# Nanobody substitutions against a LacI family transcriptional regulator

Target, a LacI family transcriptional regulator from Actinokineospora spheciospongiae: MLEQQWCPDPDRVTDDAGLVEQLDLLRRRAARGTGKARVGLSTLARRAGLPRSTVHTYVSGRAFPPVDALDRIVQALGVPPSGLRPWGEAWFRAAADLDRRRRGTR

Starting nanobody, numbered sequentially along the chain: QVQLQESGGGLVQAGGSLRLSCAAAGRTSGLDFMGWFRQAPGKEREFVGTMSLKGDRTYYADSVKGRFIISRDNAKNTVYLQMNSLKPEDTAVYYCAAVEEDPEDGEVIFYWGQGTQVTVSS

Predicted starting complex, target first:
Amino acid sequence: MLEQQWCPDPDRVTDDAGLVEQLDLLRRRAARGTGKARVGLSTLARRAGLPRSTVHTYVSGRAFPPVDALDRIVQALGVPPSGLRPWGEAWFRAAADLDRRRRGTR
Amino acid sequence: QVQLQESGGGLVQAGGSLRLSCAAAGRTSGLDFMGWFRQAPGKEREFVGTMSLKGDRTYYADSVKGRFIISRDNAKNTVYLQMNSLKPEDTAVYYCAAVEEDPEDGEVIFYWGQGTQVTVSS
């Protein structure tokens, strides 16, 4: 009941920092029962079919993932194909916000 | 280089309908998505909805689901936003957006139209 604060919610994403936060929650959820706090970068990269350094830059927020990379990462963390649409919607909100900020407007 | 031209904005009473169009010209073959964002006075530009140009996926903001429908003309580089059951809070400048991934480095590129005003009176 009081454990809902650990639930990923892509509908909360409004910017790139929010996307990073929700991906971290997914990594934590996917690690439940494994004795680890999060799915490790090497495991995540292998499952997503992406280089480890690339995955690191996306989940840390150092680079914004292409939508195809995001799809692979969230599926590797247990999101089924039927659940991908909210993450795609979150991606568009975050990408547009990042584009606005890179153009130098407040 | 992609140029986007919106049309179809205007004044409409609450509960009414309006249809926006966005025509894309230029190097359009690389586009992955087209869709709509909006910006109300004093607010940040917000996502409305997009559709895949190379598949069947559509995406909508929660605030417009069930009321707005994105479609396209398969014979043209044109996407539409059918806006139904309009509310005063839908008042905004509506911008067409097109999105592509750069094939060389994977960078996400946005192209924006100039915007069309939609005003919903109570």
């Amino acid at each position: 009941m009081l454990e809902q604060q650990w639930c990923p919610d892509p509908d909360r994403v409004t910017d790139d920092a929010g996307l990073v936060e929700q991906l971290d929650l997914l990594r934590r959820r996917a690690a439940r029962g494994t004795g680890k706090a999060r799915v490790g970068l090497s495991t995540l990269a292998r499952r997503a079919g992406l280089p480890r350094s690339t995955v690191h830059t996306y989940v840390s927020g150092r680079a914004f993932p292409p939508v195809d990379a995001l799809d692979r990462i969230v599926q590797a963390l247990g999101v089924p194909p039927s659940g991908l649409r909210p993450w795609g919607e979150a991606w568009f909100r975050a990408a547009a916000d990042l584009d606005r900020r890179r153009r130098g407007t407040r | 280089q992609v140029q986007l031209q919106e049309s179809g904005g205007g004044l409409v009473q609450a509960g009414g309908s309006l249809r926006l169009s966005c025509a894309a010209a230029g190097r359009t073959s690389g586009l992955d998505f087209m869709g709509w964002f909006r910006q109300a006075p004093g607010k940040e530009r917000e996502f409305v909805g997009t559709m895949s140009l190379k598949g069947d996926r559509t995406y909508y903001a929660d605030s417009v689901k069930g009321r707005f429908i994105i479609s396209r003309d398969n014979a043209k580089n044109t996407v539409y936003l059918q806006m139904n059951s309009l509310k005063p809070e839908d008042t905004a400048v509506y911008y067409c957006a097109a999105v592509e991934e750069d094939p060389e480095d994977g960078e996400v590129i946005f192209y924006w139209g100039q915007g069309t005003q939609v005003t919903v009176s109570s």

All structures here are computed, so every effect on binding is a prediction rather than a measurement.

## p.Thr58Trp + p.Val108Pro

In the binder's CDR2, Thr58 makes a backbone hydrogen bond to target Arg85, and in CDR3, Val108 rests on target Trp91. Once both substitutions are introduced, the predicted interaction strengthens greatly, and this mutant becomes the parent sequence.

Trp58 keeps the backbone bond. Pro108 contacts target Phe64, Trp91 and Ala95, and its backbone bonds to target Arg102. Proline may stiffen the loop against this nonpolar patch, although Trp58 could share the credit.

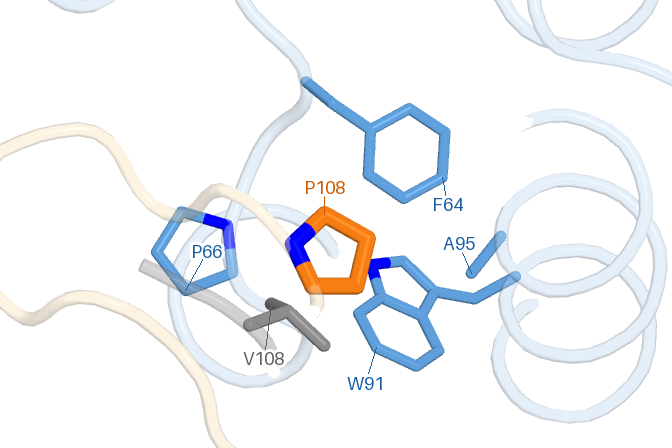
Close-up of p.Val108Pro with target Phe64, Trp91 and Ala95, showing the old side chain in gray, the new in orange and target residues in blue. The close-ups each come from a single predicted structure, whose polar contacts are dashed; only those that persist from model to model count as bonds in the text.

## p.Arg57Tyr + p.Tyr59Ile + p.Glu101Leu + p.Asp105Ser

In CDR2, Arg57 forms salt bridges with target Asp68 and Asp71, while Tyr59 covers target Gly88, Glu89 and Phe92. In CDR3, Glu101 touches target Pro66 and hydrogen-bonds to the Val67 backbone, and Asp105 grazes target Phe64. Once these substitutions are made, the modelled interaction is severely undermined.

Ile59 keeps tyrosine's partners and Leu101 reaches target Trp91, but Ser105 has no stable contact. The salt bridges and the Val67 bond disappear, which probably costs more than the new packing repays.

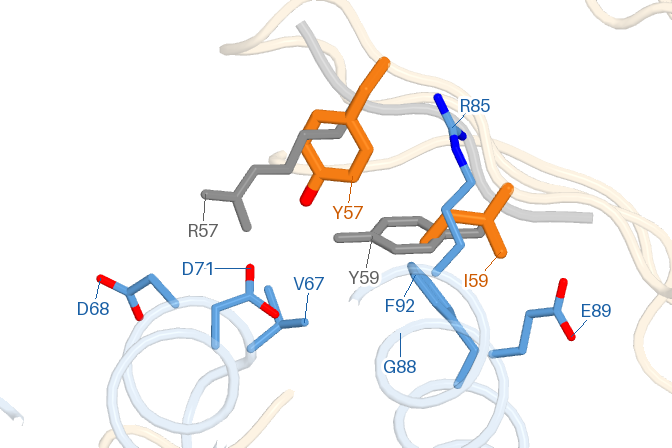
Substitutions p.Tyr59Ile and p.Arg57Tyr with target Asp68, Asp71, Glu89 and Phe92.

## p.Phe33Asn + p.Tyr59Ala

Phe33 in CDR1 lies against target Val67 and Phe92, the latter shared with binder Tyr59. The pair yields a binder predicted to grip far less firmly than the parent sequence.

The mutant cannot be placed reliably on the target. Removing both rings plausibly strips the cover from target Phe92.

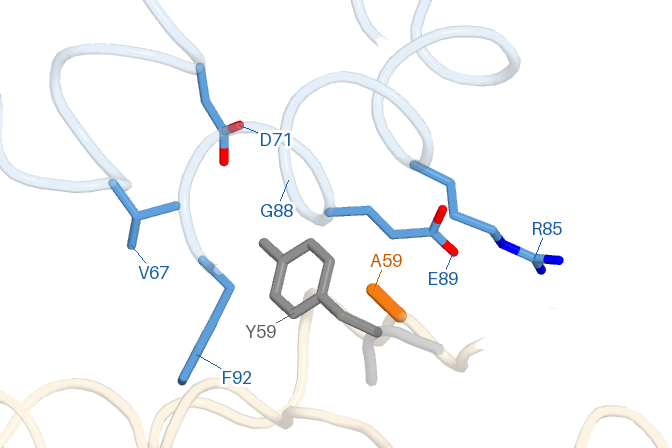
Substitution p.Tyr59Ala with target Gly88, Glu89 and Phe92.

## p.Gly106His + p.Pro108Val

In CDR3, Gly106 skims target Phe64, Pro65 and Pro66, while Pro108 engages target Phe64, Trp91, Ala95 and Arg102. Once the substitutions are introduced, the computed interaction persists essentially unaltered, and the parent sequence is retained.

His106 hydrogen-bonds to target Tyr58 and touches Ala63. Val108 keeps only target Phe64 and Trp91, and binder Glu107 loses its salt bridge to target Arg102. Gains and losses may cancel.

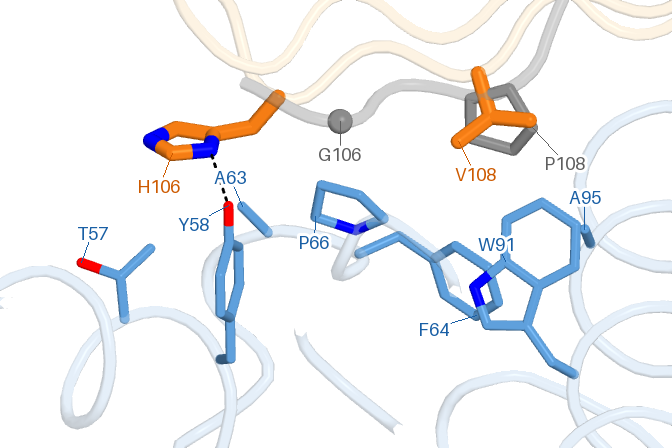
Substitutions p.Pro108Val and p.Gly106His with target Tyr58, Ala63, Phe64 and Trp91.

## p.Arg57Trp + p.Tyr59Arg

Binder Arg57 pairs with target Asp68 and Asp71, and binder Tyr59 lies across the helix bearing target Phe92. Once these substitutions are made, the predicted interaction is badly undermined.

No trustworthy binding arrangement emerges. Exchanging the places of a charge and a ring in CDR2 probably mismatches both with the surface opposite.

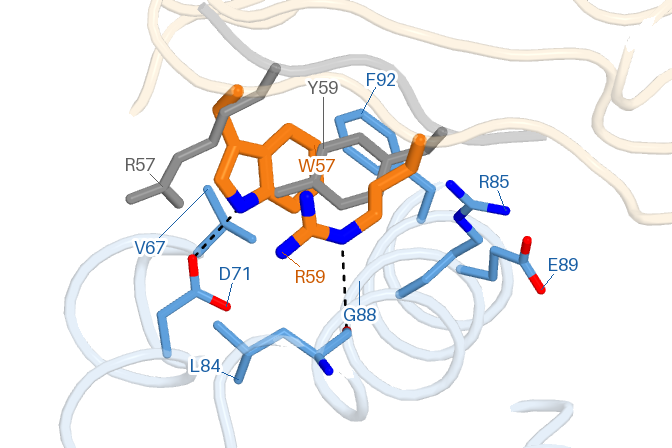
Substitutions p.Tyr59Arg and p.Arg57Trp with target Val67, Asp71, Glu89 and Phe92.

## p.Tyr59Arg + p.Asp105Trp

Binder Tyr59 contacts target Gly88, Glu89 and Phe92, while binder Asp105 only brushes target Phe64. This combination yields a binder expected to hold the target much less firmly than the parent sequence.

Arg59 gains a salt bridge to target Asp71 but leaves Glu89, and Trp105 merely skirts target Tyr58, Phe64 and Pro66. The new charge pair apparently cannot offset a lost ring and poorly buried bulk.

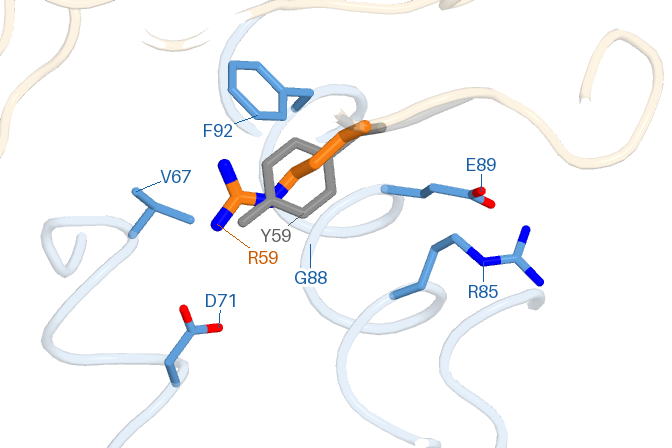
Substitution p.Tyr59Arg with target Asp71, Gly88, Glu89 and Phe92.

## p.Tyr59Arg + p.Asp105Gly

The same binder residues change: Tyr59 from the target's Gly88 to Phe92 stretch, and Asp105 from beside target Phe64. Once this pair is introduced, the modelled interaction weakens.

Arg59 bridges to target Asp71 and touches Val67 and Phe92, while Gly105 forms a backbone-to-backbone hydrogen bond with target Phe64. The loss is smaller than with Trp105, so alongside Arg59 glycine is preferred, perhaps because it lets the loop approach closely.

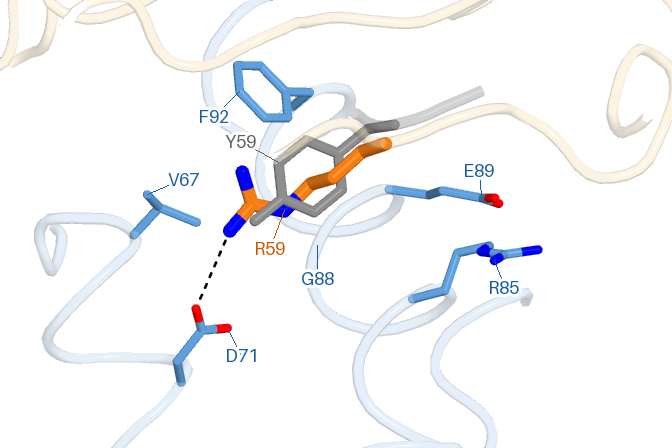
Substitution p.Tyr59Arg with target Val67, Asp71 and Phe92.

## p.Tyr59Arg + p.Glu101Leu + p.Gly106Met + p.Pro108Phe

Binder Tyr59 leans on target Phe92. In CDR3, Glu101 bonds to the target's Val67 backbone, Gly106 lies near target Pro66, and Pro108 sits against target Phe64 and Trp91. Once all four substitutions are made, the computed interaction is heavily undermined.

The placement of this mutant is uncertain, so contacts cannot explain the result. Disturbing both loops together may be too much.

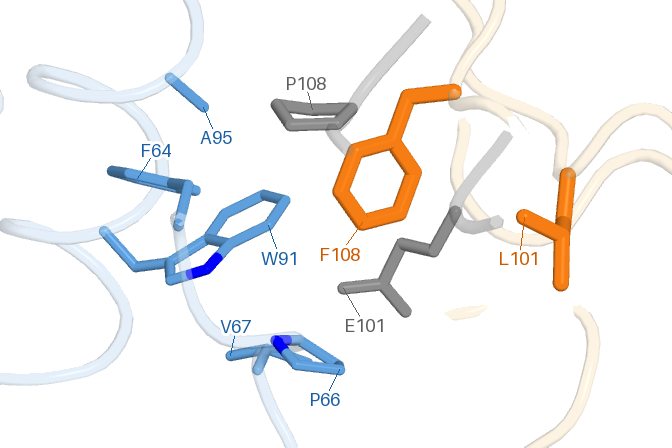
Substitutions p.Pro108Phe and p.Glu101Leu, laid onto the parent sequence's pose, with target Phe64, Pro66, Val67 and Trp91.

## p.Trp58Leu + p.Gly106His

Binder Trp58 makes a backbone bond to target Arg85, and binder Gly106 lightly touches target Phe64 through Pro66. The substitutions yield a binder predicted to grip less firmly than the parent sequence.

Leu58 loses the bond, His106 settles on target Pro66, and binder Pro108 leaves target Trp91. Since His106 appeared earlier without a net loss, Leu58 is a suspect, but the histidine's contacts differ here too.

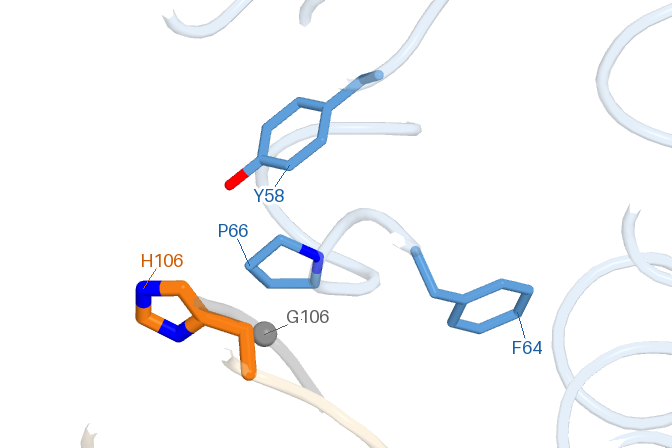
Substitution p.Gly106His with target Tyr58, Phe64 and Pro66.

## p.Arg57Ile + p.Tyr59Trp + p.Val99Trp + p.Glu101Leu

Binder Arg57 and Tyr59 face the target's aspartate pair and Phe92, respectively. In CDR3, Val99 just reaches target Trp91, and Glu101 bonds to the target's Val67 backbone. Once these substitutions are introduced, the predicted interaction weakens sharply.

The complex has no dependable geometry. Isoleucine and leucine cannot replace the polar links, and the tryptophans may crowd the interface.

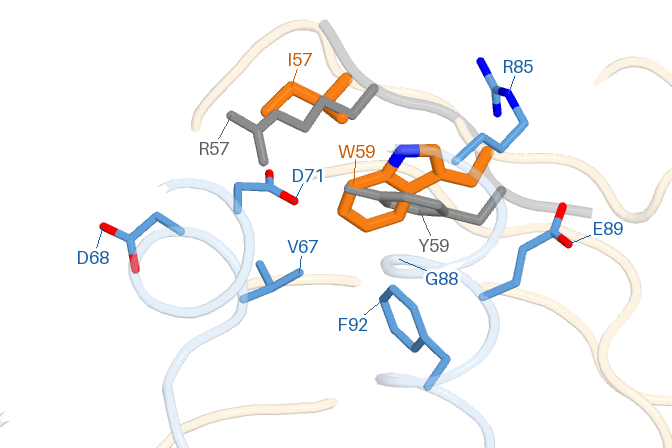
Substitutions p.Tyr59Trp and p.Arg57Ile with target Asp68, Asp71, Glu89 and Phe92.

## p.Val99Ile + p.Glu101Asp

Binder Val99 makes marginal contact with target Trp91, while binder Glu101 touches target Pro66 and bonds to the Val67 backbone. Once the pair is made, the modelled interaction is strengthened, and this mutant becomes the parent sequence.

Ile99 nestles against target Trp91 and Phe92. Asp101 keeps the hydrogen bond and contacts target Pro66, Val67 and Trp91. Binder Tyr59 also reaches target Arg85, and binder Asp102 meets target Pro66. Small size adjustments that preserve chemistry seem to tighten the fit.

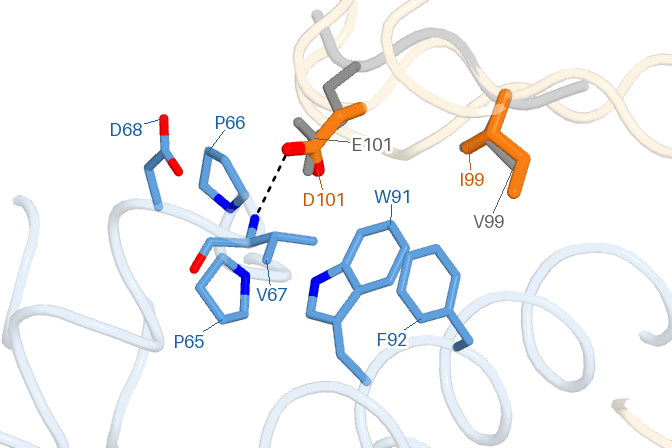
Substitutions p.Glu101Asp and p.Val99Ile with target Pro66, Val67, Trp91 and Phe92.

## p.Tyr59Thr + p.Asp101Leu + p.Glu107Asp + p.Pro108Tyr

Binder Tyr59 spans target Arg85 to Phe92. In CDR3, Asp101 bonds to the target's Val67 backbone, Glu107 contacts target Leu98 and Arg102, and Pro108 covers target Phe64, Trp91 and Ala95. The set yields a binder expected to grip far less firmly than the parent sequence.

Thr59 keeps only target Gly88 and Phe92, Leu101 disengages, and Tyr108 shifts to target Pro66 and Trp91. Asp107 still pairs with target Arg102, but framework Lys65 loses its bridge to target Glu89 and approaches the like-charged Arg85. Such scattered losses suggest that the binder sits differently.

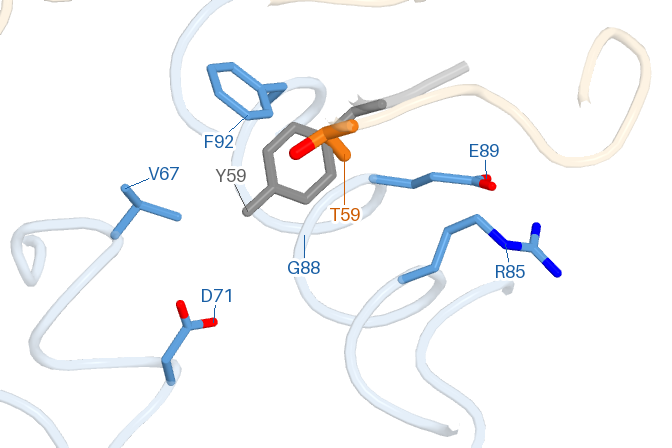
Substitution p.Tyr59Thr with target Arg85, Gly88, Glu89 and Phe92.

## p.Ile99Met + p.Asp101Gln + p.Gly106Leu + p.Glu107Asp

Within CDR3, Ile99 contacts target Trp91 and Phe92, Asp101 bonds to the target's Val67 backbone, Gly106 grazes target Phe64, and Glu107 pairs with target Arg102. Once these substitutions are introduced, the computed interaction strengthens, and all four pass into the parent sequence.

Met99 keeps both aromatic partners, Gln101 bonds to the backbone of target Phe64 and Pro65, and Leu106 lies against target Tyr58 and Pro66. Binder Lys54 gains a salt bridge to target Asp68, and binder Phe33 and Phe37 add aromatic contacts. Together these apparently outweigh the losses, which include the salt bridge at binder position 107, the Trp58 backbone bond, and Tyr59's contact with target Phe92.

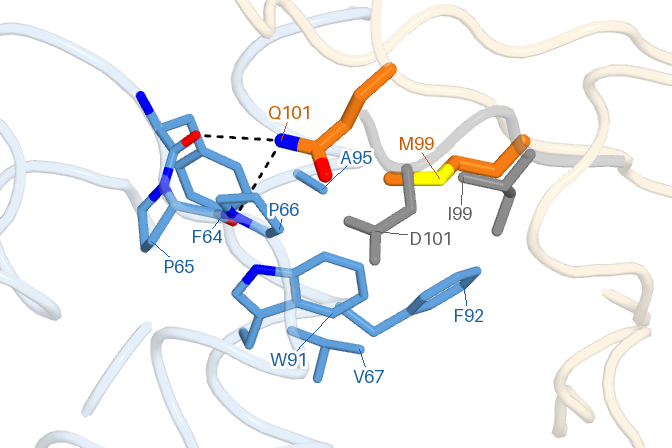
Substitutions p.Asp101Gln and p.Ile99Met with target Phe64, Pro65, Trp91 and Phe92.

## p.Phe33Tyr + p.Tyr59Phe + p.Asp107Thr + p.Phe110Ile

Binder Phe33 contacts target Val67, Trp91 and Phe92, and binder Tyr59 covers target Arg85, Gly88 and Glu89. In CDR3, Asp107 brushes target Arg102, while Phe110 lies along target Phe92, Ala95, Ala96 and Asp99. Once these substitutions are made, the predicted interaction is severely undermined.

No convincing complex is obtained, so the cause is unclear. A hydroxyl added in a nonpolar site, a hydroxyl removed beside charges, or the missing ring at 110 could each contribute.

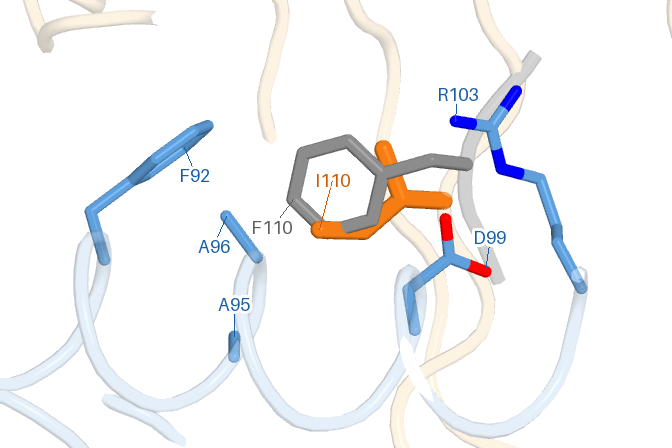
Substitution p.Phe110Ile with target Phe92, Ala95, Ala96 and Asp99.

## p.Tyr59Asp + p.Asp107Lys

Binder Tyr59 rests on target Arg85, Gly88 and Glu89, and binder Asp107 lies loosely beside target Arg102. The pair yields a binder predicted to grip much less firmly than the parent sequence.

Asp59 touches only target Phe92, Lys107 stays peripheral, and binder Lys54 loses its salt bridge. Each new residue carries the same charge as a target neighbor, Glu89 or Arg102, so repulsion may compound the lost packing.

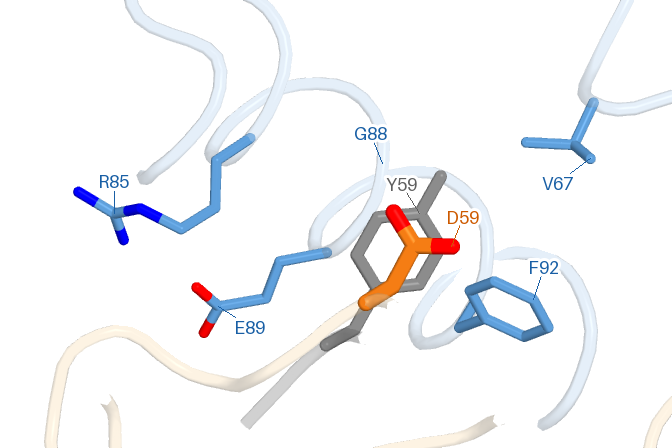
Substitution p.Tyr59Asp with target Arg85, Glu89 and Phe92.

## p.Phe33His + p.Leu106Ile

Binder Phe33 sits among target Val67, Trp91 and Phe92, and binder Leu106 contacts target Tyr58 and Pro66. Once these substitutions are introduced, the modelled interaction weakens greatly.

His33 retains only target Phe92. Ile106 moves to target Ala63 and bonds backbone to backbone with Phe64, while binder Lys54 loses target Asp68. A smaller, polar ring probably fills the nonpolar site poorly, though isoleucine's branching may also matter.

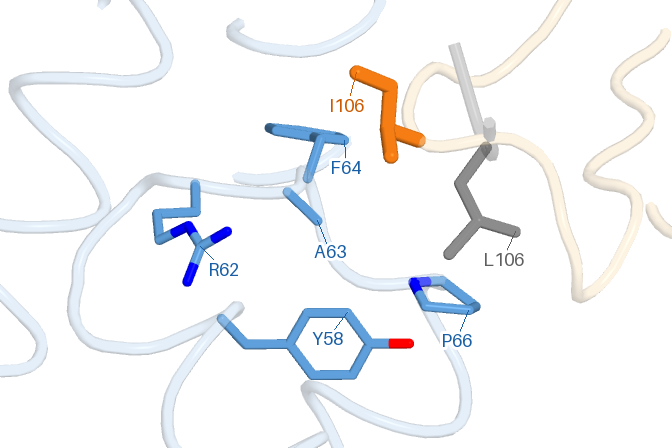
Substitution p.Leu106Ile with target Tyr58, Ala63, Phe64 and Pro66.

## What the predictions favor

The best design carries p.Thr58Trp + p.Val99Met + p.Glu101Gln + p.Gly106Leu + p.Glu107Asp + p.Val108Pro and is predicted to bind far better than the starting nanobody.

Its sequence: QVQLQESGGGLVQAGGSLRLSCAAAGRTSGLDFMGWFRQAPGKEREFVGTMSLKGDRWYYADSVKGRFIISRDNAKNTVYLQMNSLKPEDTAVYYCAAMEQDPEDLDPIFYWGQGTQVTVSS

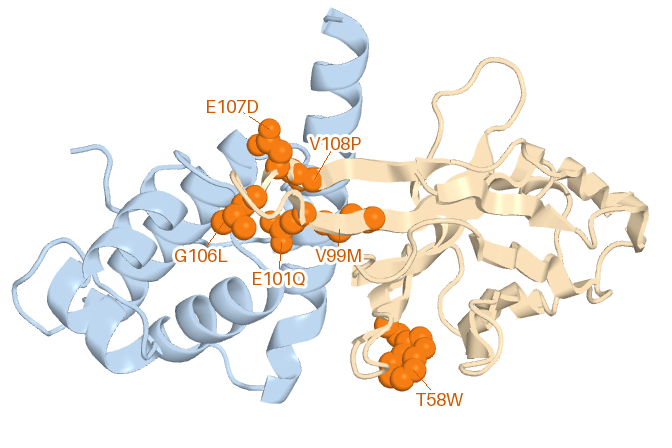
The whole final complex, with the target in pale blue, the binder in pale orange and side chains that differ from the start as orange spheres.

The predictions favor nonpolar cover for the target's Val67, Trp91 and Phe92 and the adjoining helix. The binder supplies it through Phe33, Phe110, framework Phe37 and Phe47, and a medium-sized hydrophobic side chain at 99. Nearby, binder Pro108 meets target Phe64 and Ala95, Leu106 meets target Tyr58 and Pro66, and position 101 appears to need a polar side chain that bonds to the target's backbone.

Positive charges suit the acidic rim, with binder Lys54 and Arg57 facing target Asp68 and Asp71, and binder Lys65 facing target Glu89. Tyrosine remains the favored residue at binder position 59.

The models argue against replacing Tyr59, removing the charge at 57, making position 33 more polar, or placing leucine at 101. Every mutant with such a change is predicted to bind less well, but none carries it alone, and those altering 57 or introducing Leu101 also lack Tyr59, so these cautions remain inferences.